User: The target is a hemerythrin-like domain-containing protein from a Betaproteobacteria bacterium.

Target sequence: MMPEHKALDAIELLLQDHRELEALLSEFEFLRKNHRQTDRVIANTCAELRMHDTLEASIFYAAVRDAADDDQTDRLVSDAEIEHDDILELVEQVESAPTDDPQRDAHFARLVTRVRAHVLSDETERFPMVKRVRRLDLETVTATMKKRKSALMTAMESGQM

Starting minibinder: SQLEADKEELGDTTAFTKYFYKETMAKAEAMGSGADKEAFLKWIAEVMAVLHATLKRLRKKVQ

Backbone model:
Amino acid sequence: MMPEHKALDAIELLLQDHRELEALLSEFEFLRKNHRQTDRVIANTCAELRMHDTLEASIFYAAVRDAADDDQTDRLVSDAEIEHDDILELVEQVESAPTDDPQRDAHFARLVTRVRAHVLSDETERFPMVKRVRRLDLETVTATMKKRKSALMTAMESGQM
Amino acid sequence: SQLEADKEELGDTTAFTKYFYKETMAKAEAMGSGADKEAFLKWIAEVMAVLHATLKRLRKKVQ
């Protein structure tokens, strides 16, 4: 039976987020190298990272931890949580910097490095492990993440974020 | 104006999209054949799909 092409599972949703982030991070580097304004890409990246953190850390990895009972899974989830906290701290530093601050792009460049390292660890180490967590109800997690993403995107469009 | 800002974004993202494809494909061509090259090519295609969707959205904003 061929699967319907309408539903992404939780891991596929996060992979889509990772590709959207990479497009933004790479465009930042291009714009900076070419002496173009980076303000829109920086702002879009910070907003995307806050939404991604909510979906990945607060919903996805929380569910993974709840479903798993082994030390290896707990350590991998804990590492991801530390990485998300570090990334959000850097997001705050970037958002708090005045737009004319000569250090703003340098703050963002550190964020780029940390996001890429986090994405690599997710895709090569954590996501394969998550696929083996038998008690994880990935379908329910996916539905929860989709609902939350829609609410977050609606709030961002109305300026309530 | 907002329209001028949207046109600038479209221009910048268009230039970036061409640069991204050219640079990443050059890197892929420098790789030896095998699973690593194939995975990288797939990754490039996935990011390009995001960029094309973004360009489509931006073009609608400047119509």

All structures and binding effects here are model predictions, so experiments might show otherwise.

Do the binder substitutions E9->A and V50->L leave the target bound more firmly?

Advisor: No, less firmly, the model predicts. E9 loses its salt bridge to target R40, and leucine may crowd target R19 and E20, where V50 rests. No reliable pose emerges, so the starting design remains the template, the best so far.

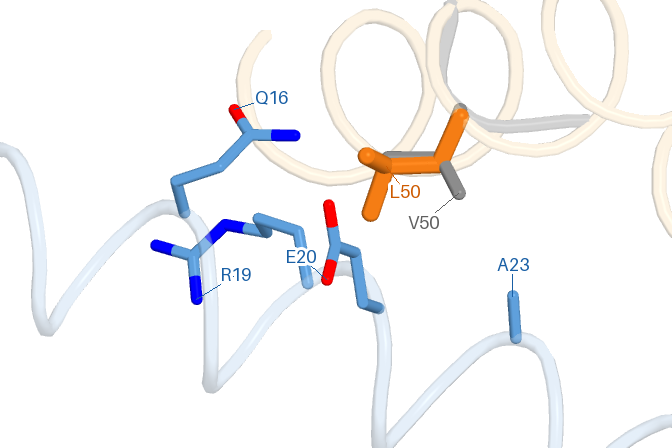
V50->L on the template's pose near target R19 and E20, with the old side chain gray, the new orange and target residues blue. Only one of the repeated predictions is pictured each time, with dashes for its possible hydrogen bonds; the text follows the consensus of the predictions, so the two can differ.

User: What would you expect from D12->W and T54->R?

Advisor: Expect much stronger binding. W12 gives up a salt bridge to target R36 but spreads its ring over F30, L31, N34 and R36. Arginine, longer and positively charged, pairs with target E27, whereas T54 has no lasting contact. Either could be responsible, and both enter the template.

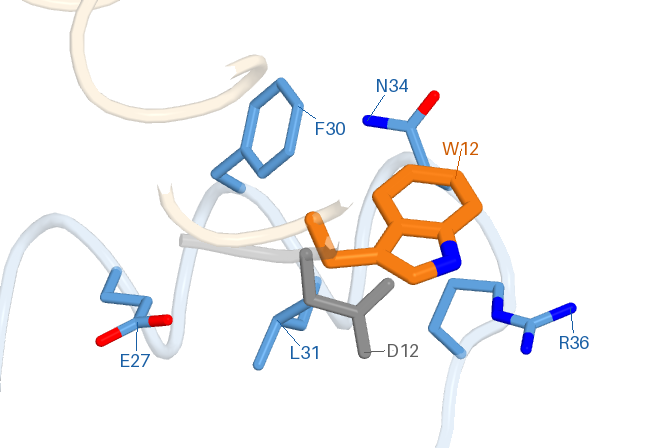
D12->W beside target F30, L31, N34 and R36.

User: What do V50->M and R54->D do to affinity?

Advisor: They sharply reduce predicted affinity, leaving no convincing pose. Aspartate probably repels target E27, and methionine may be too long for valine's place. The template stays.

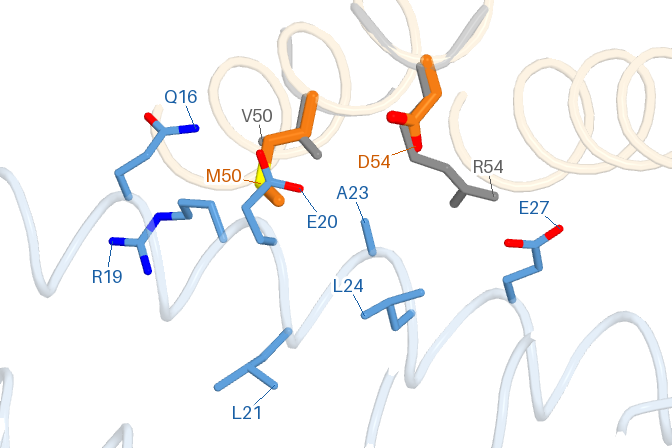
V50->M and R54->D on the template's pose, near target R19, E20 and E27.

User: Do K18->E and H52->K make the binder stick better?

Advisor: No, predicted binding stays roughly where it was. Neither position engages the target before or after, which may explain why charge matters little here. Neither substitution is kept.

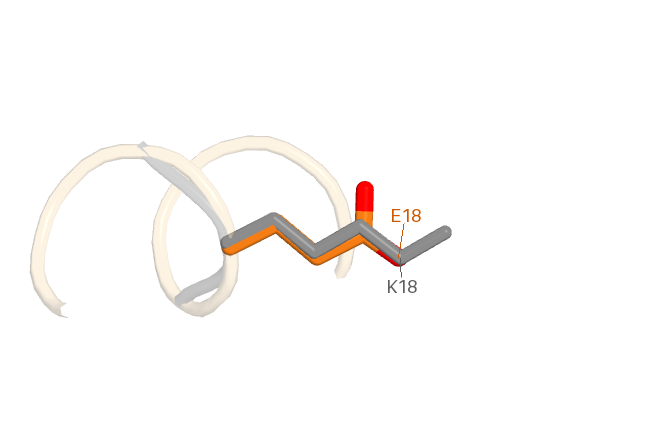
K18->E, with no target residue close enough to draw.

User: Is the target held more firmly with E8->L, F16->W and Y19->V?

Advisor: No, far less firmly in the model, and the pose changes. F16 and Y19 normally lie against target F30. Now L8 takes that spot, W16 meets target R116, V119 and L120, and V19 touches L120. Reshaping the aromatic pair plausibly spoils the original fit.

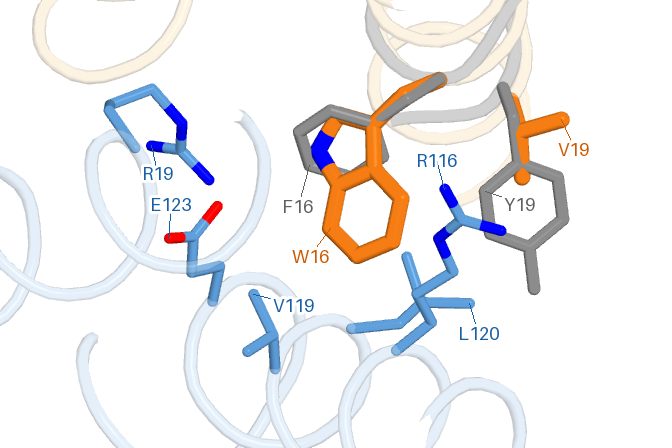
F16->W and Y19->V near target R116, V119 and L120, with the old binder laid onto the new pose.

User: What should I expect from D6->Y and K18->E?

Advisor: Expect roughly unchanged binding. Neither position holds a steady target contact, with old or new side chains. Binder R54 loses its bridge to target E27 at no evident cost. The template stays.

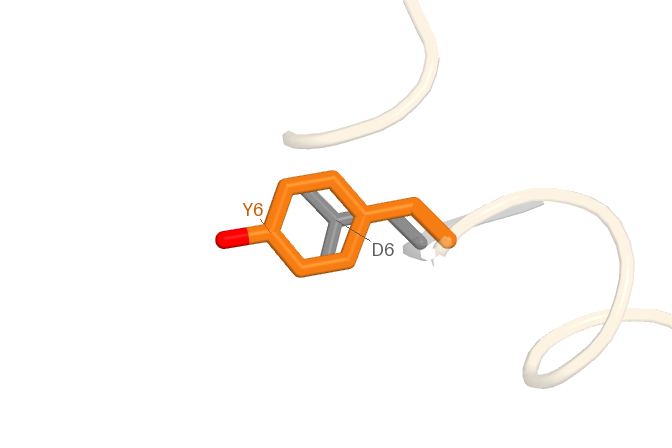
D6->Y, with no target residue close enough to draw.

User: How do F16->L and R54->F affect affinity?

Advisor: Predicted affinity falls steeply, and the model cannot settle on a pose. Leucine likely covers target S26, E27 and F30 less well than a ring, while phenylalanine at 54 cannot form a salt bridge.

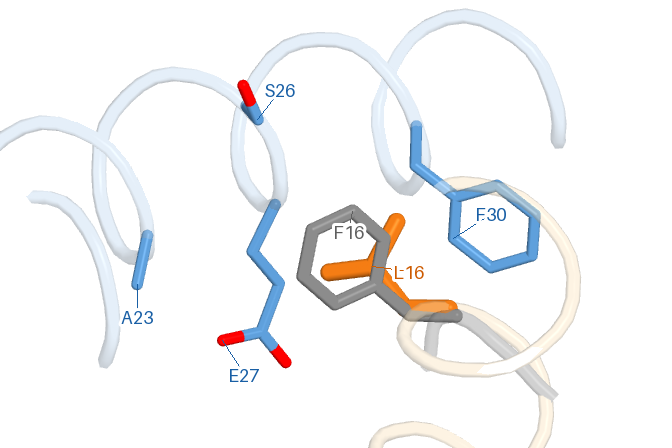
F16->L on the template's pose, near target S26, E27 and F30.

User: Do E8->I, W43->K and V50->Y improve binding?

Advisor: No, they make predicted binding much worse, with no dependable pose. E8 has no steady partner in this template, but W43 leans on target R19 and E22. Lysine there may repel R19, and tyrosine may be too bulky at 50.

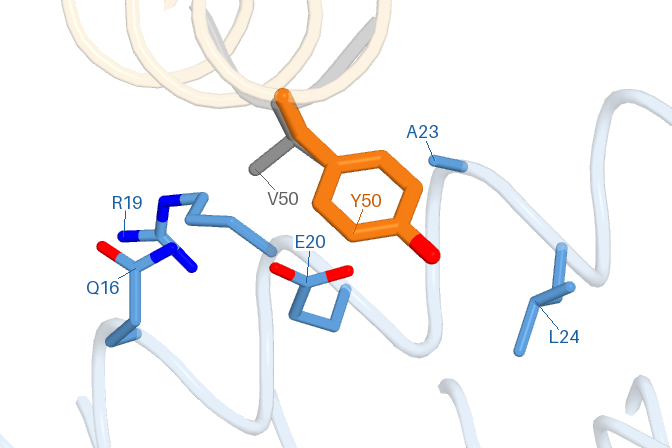
V50->Y on the template's pose, near target R19, E20 and A23.

User: Do E8->Q and V50->T give a firmer hold?

Advisor: No, a far looser one is predicted. Position 8 stays out of contact, while T50 touches target E20 but no longer R19. Binder Y19 also loses its hydrogen bond to target K33. Threonine is valine's size, so polarity may be the problem, though Q8 could contribute.

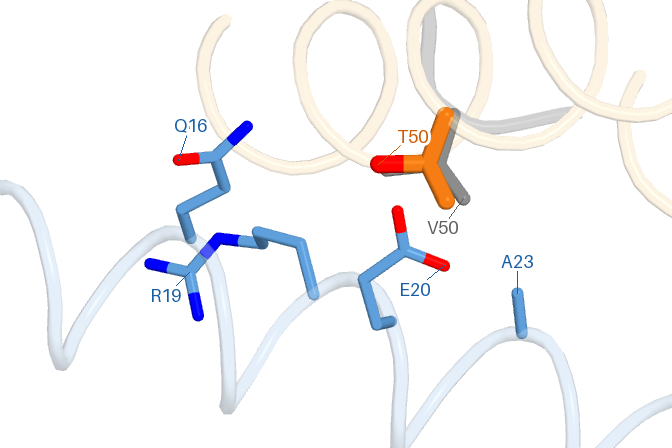
V50->T beside target R19 and E20.

User: What would V50->Q and L51->M do?

Advisor: Expect weaker binding. Q50 still meets target R19 and E20, and M51 still meets A23, so these contacts don't explain the drop. Elsewhere, binder K61 nears the like-charged target R40, though binder D6 gains a bridge to it.

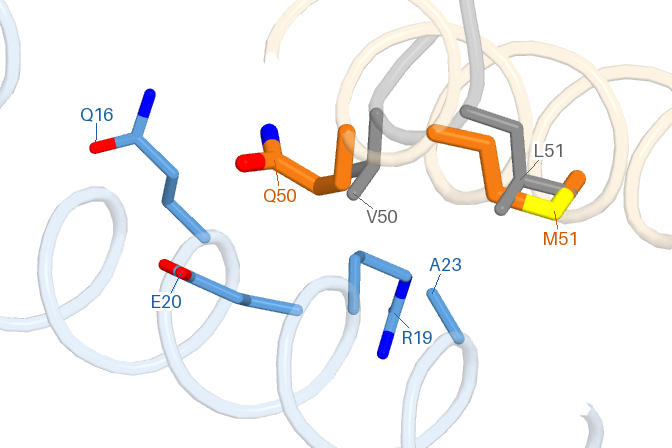
V50->Q and L51->M beside target R19, E20 and A23.

User: What happens to affinity with W43->H and V47->Q?

Advisor: It drops heavily in the prediction, and no clear pose remains. W43 and V47 together cover target R19, E22 and A23. A smaller ring and a polar amide probably make a poorer nonpolar surface.

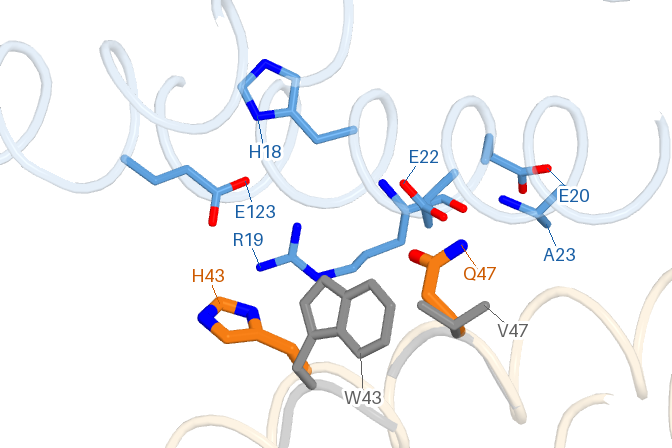
W43->H and V47->Q on the template's pose, near target R19, E22 and A23.

User: Does the binder stick better with W12->Y and W43->E?

Advisor: No, modelled binding is much worse. Y12 hydrogen-bonds to target R36 but leaves F30, L31 and N34. E43 touches target R19 without a salt bridge and loses E22. Reduced packing at both sites is a likely cause.

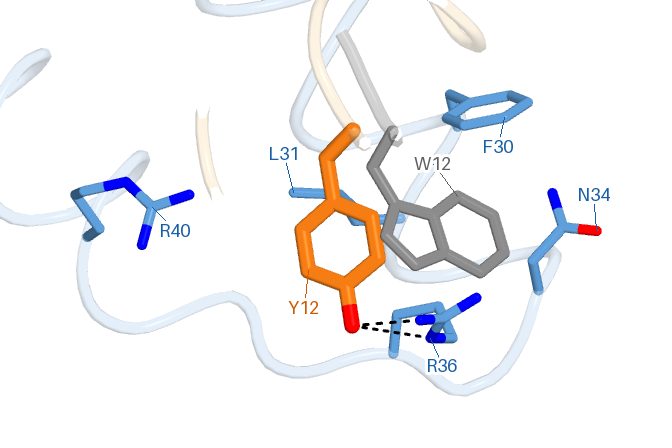
W12->Y near target F30, L31 and R36.

User: Is binding firmer with F16->L, Y19->F and F20->I?

Advisor: No, it is predicted to be far weaker, without a trustworthy pose. The variant removes the two rings resting on target S26 and the hydroxyl that bonds to K33. Their separate costs are unclear.

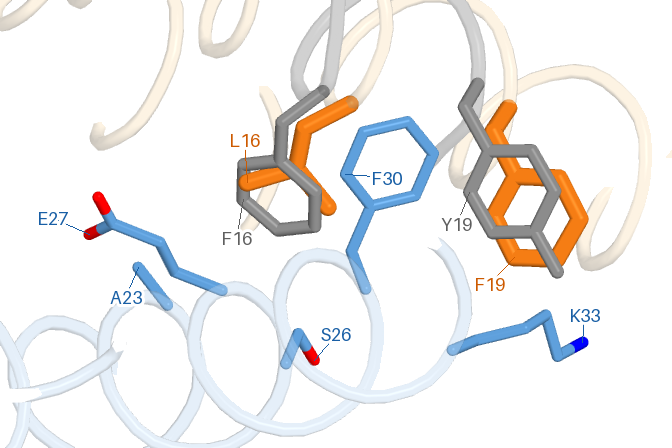
F16->L and Y19->F near target S26, F30 and K33.

User: What do you expect of W12->L and V50->K?

Advisor: Expect much weaker binding, with the pose unresolved. Leucine offers target F30 and L31 less surface than tryptophan, and lysine puts a positive charge beside target R19. Either could hurt.

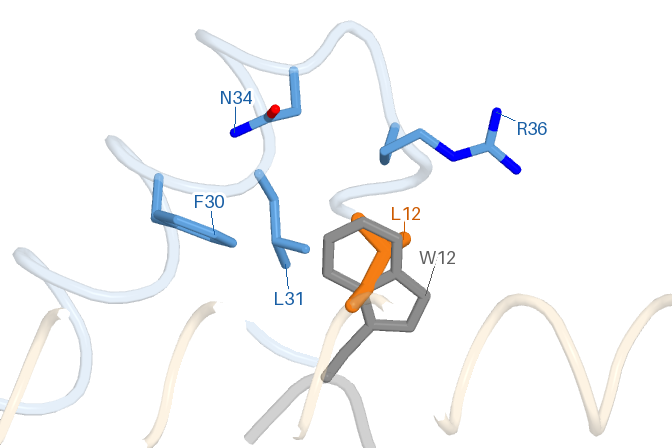
W12->L near target F30, L31 and R36.

User: What do F20->E, E46->K and R54->E do to affinity?

Advisor: They greatly reduce it in the model, which finds no firm pose. Two salt bridges become likely repulsions, K46 with target R19 and E54 with target E27. The binder also loses a ring against target S26.

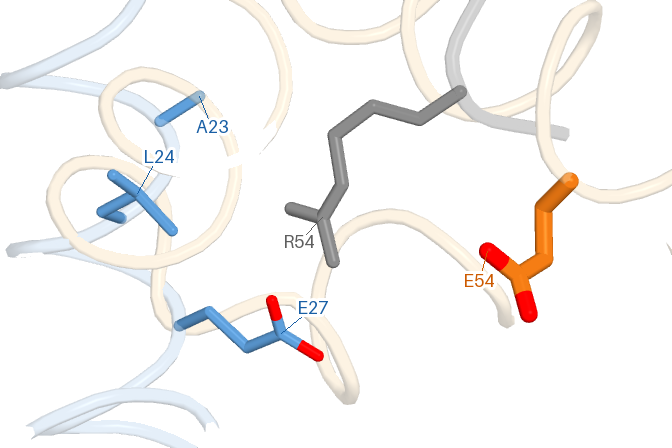
R54->E on the template's pose, near target L24 and E27.

User: Do D6->Y, W12->D and K18->E make it stick better?

Advisor: Yes, predicted binding improves, and all three enter the template. D12 regains its salt bridge to target R36 and still touches L31. Binder R54 switches from target E27 to E20, pairing with its charge and hydrogen-bonding to its backbone.

Y6 and E18 make no steady contact and were neutral together earlier, which points to W12->D. That also suggests T54->R drove the earlier gain.

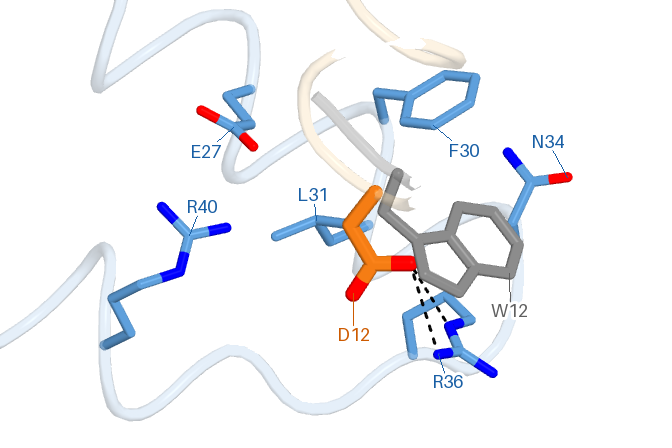
W12->D beside target L31 and R36.

User: Do E8->R, D12->L and Y19->R tighten the hold?

Advisor: No, the predicted hold is far weaker, with no credible pose. In this template both E8 and D12 bridge to target R36, and the variant removes both acids. The new arginines may also repel target R36 and K33.

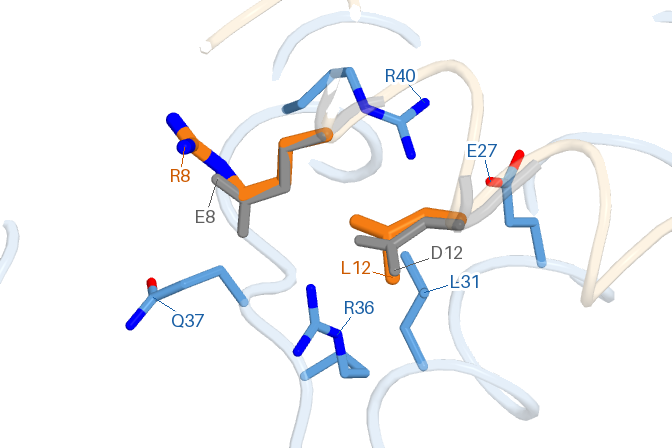
E8->R and D12->L on the template's pose, near target L31, R36 and R40.

User: What would follow from F16->Y and Y19->F?

Advisor: Expect much weaker binding. Both rings keep their packing partners, but F19 cannot hydrogen-bond to target K33. Binder T13 and F20 also lose packing against target E27 and S26, respectively. Hydroxyl placement seems to matter, though neither change is isolated.

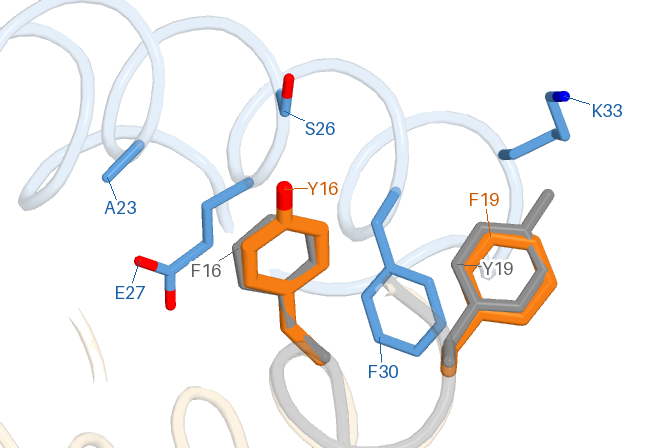
F16->Y and Y19->F beside target S26, F30 and K33.

User: How does affinity respond to E9->T, D12->Q and L51->F?

Advisor: Computed affinity falls sharply. T9 only grazes target R40, Q12 loses target L31 and R36, and F51 still touches target A23. Binder E8 and T13 lose their partners too. The vanished salt bridges on the first helix are the likeliest explanation.

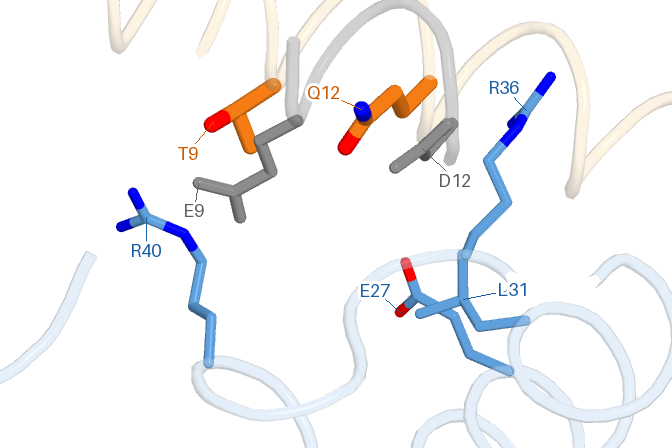
E9->T and D12->Q near target L31, R36 and R40.

User: Which design is best overall, and what does this target want?

Advisor: The best carries D6->Y, K18->E and T54->R, and is predicted to bind far better than the start.

Final sequence: SQLEAYKEELGDTTAFTEYFYKETMAKAEAMGSGADKEAFLKWIAEVMAVLHARLKRLRKKVQ

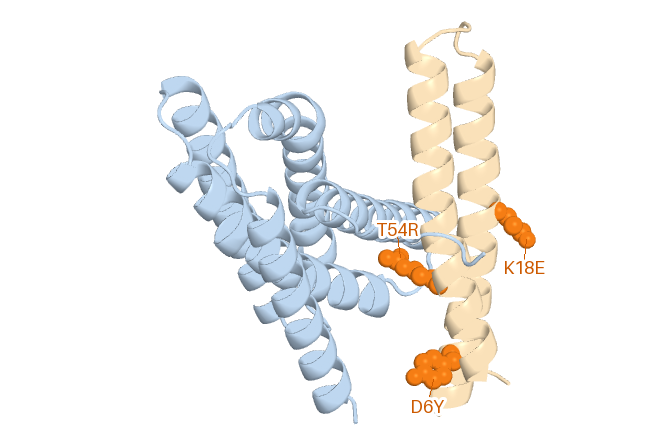
The final complex, target pale blue and binder pale orange, with side chains that differ from the start as orange spheres.

On the binder's first helix, the predictions favor acids at 8, 9 and 12 facing target R36 and R40. Tryptophan also serves at 12, though less well than aspartate. T13 hydrogen-bonds to target E27, while A15, F16, Y19 and F20 cover the patch around target S26 and F30, with Y19's hydroxyl reaching K33.

On the second helix, they favor a broad ring at 43 and an acid at 46 against target R19. Nonpolar V47, V50 and L51 sit along target R19, E20 and A23, and arginine at 54 reaches the acidic E20 or E27. Binder positions 6, 18 and 52 appear tolerant.

The predictions argue against reversing paired charges, shrinking or reshaping the aromatics at 16, 19, 20 and 43, and making V50 larger or more polar. Since these substitutions all come in combinations, each individual preference remains an inference.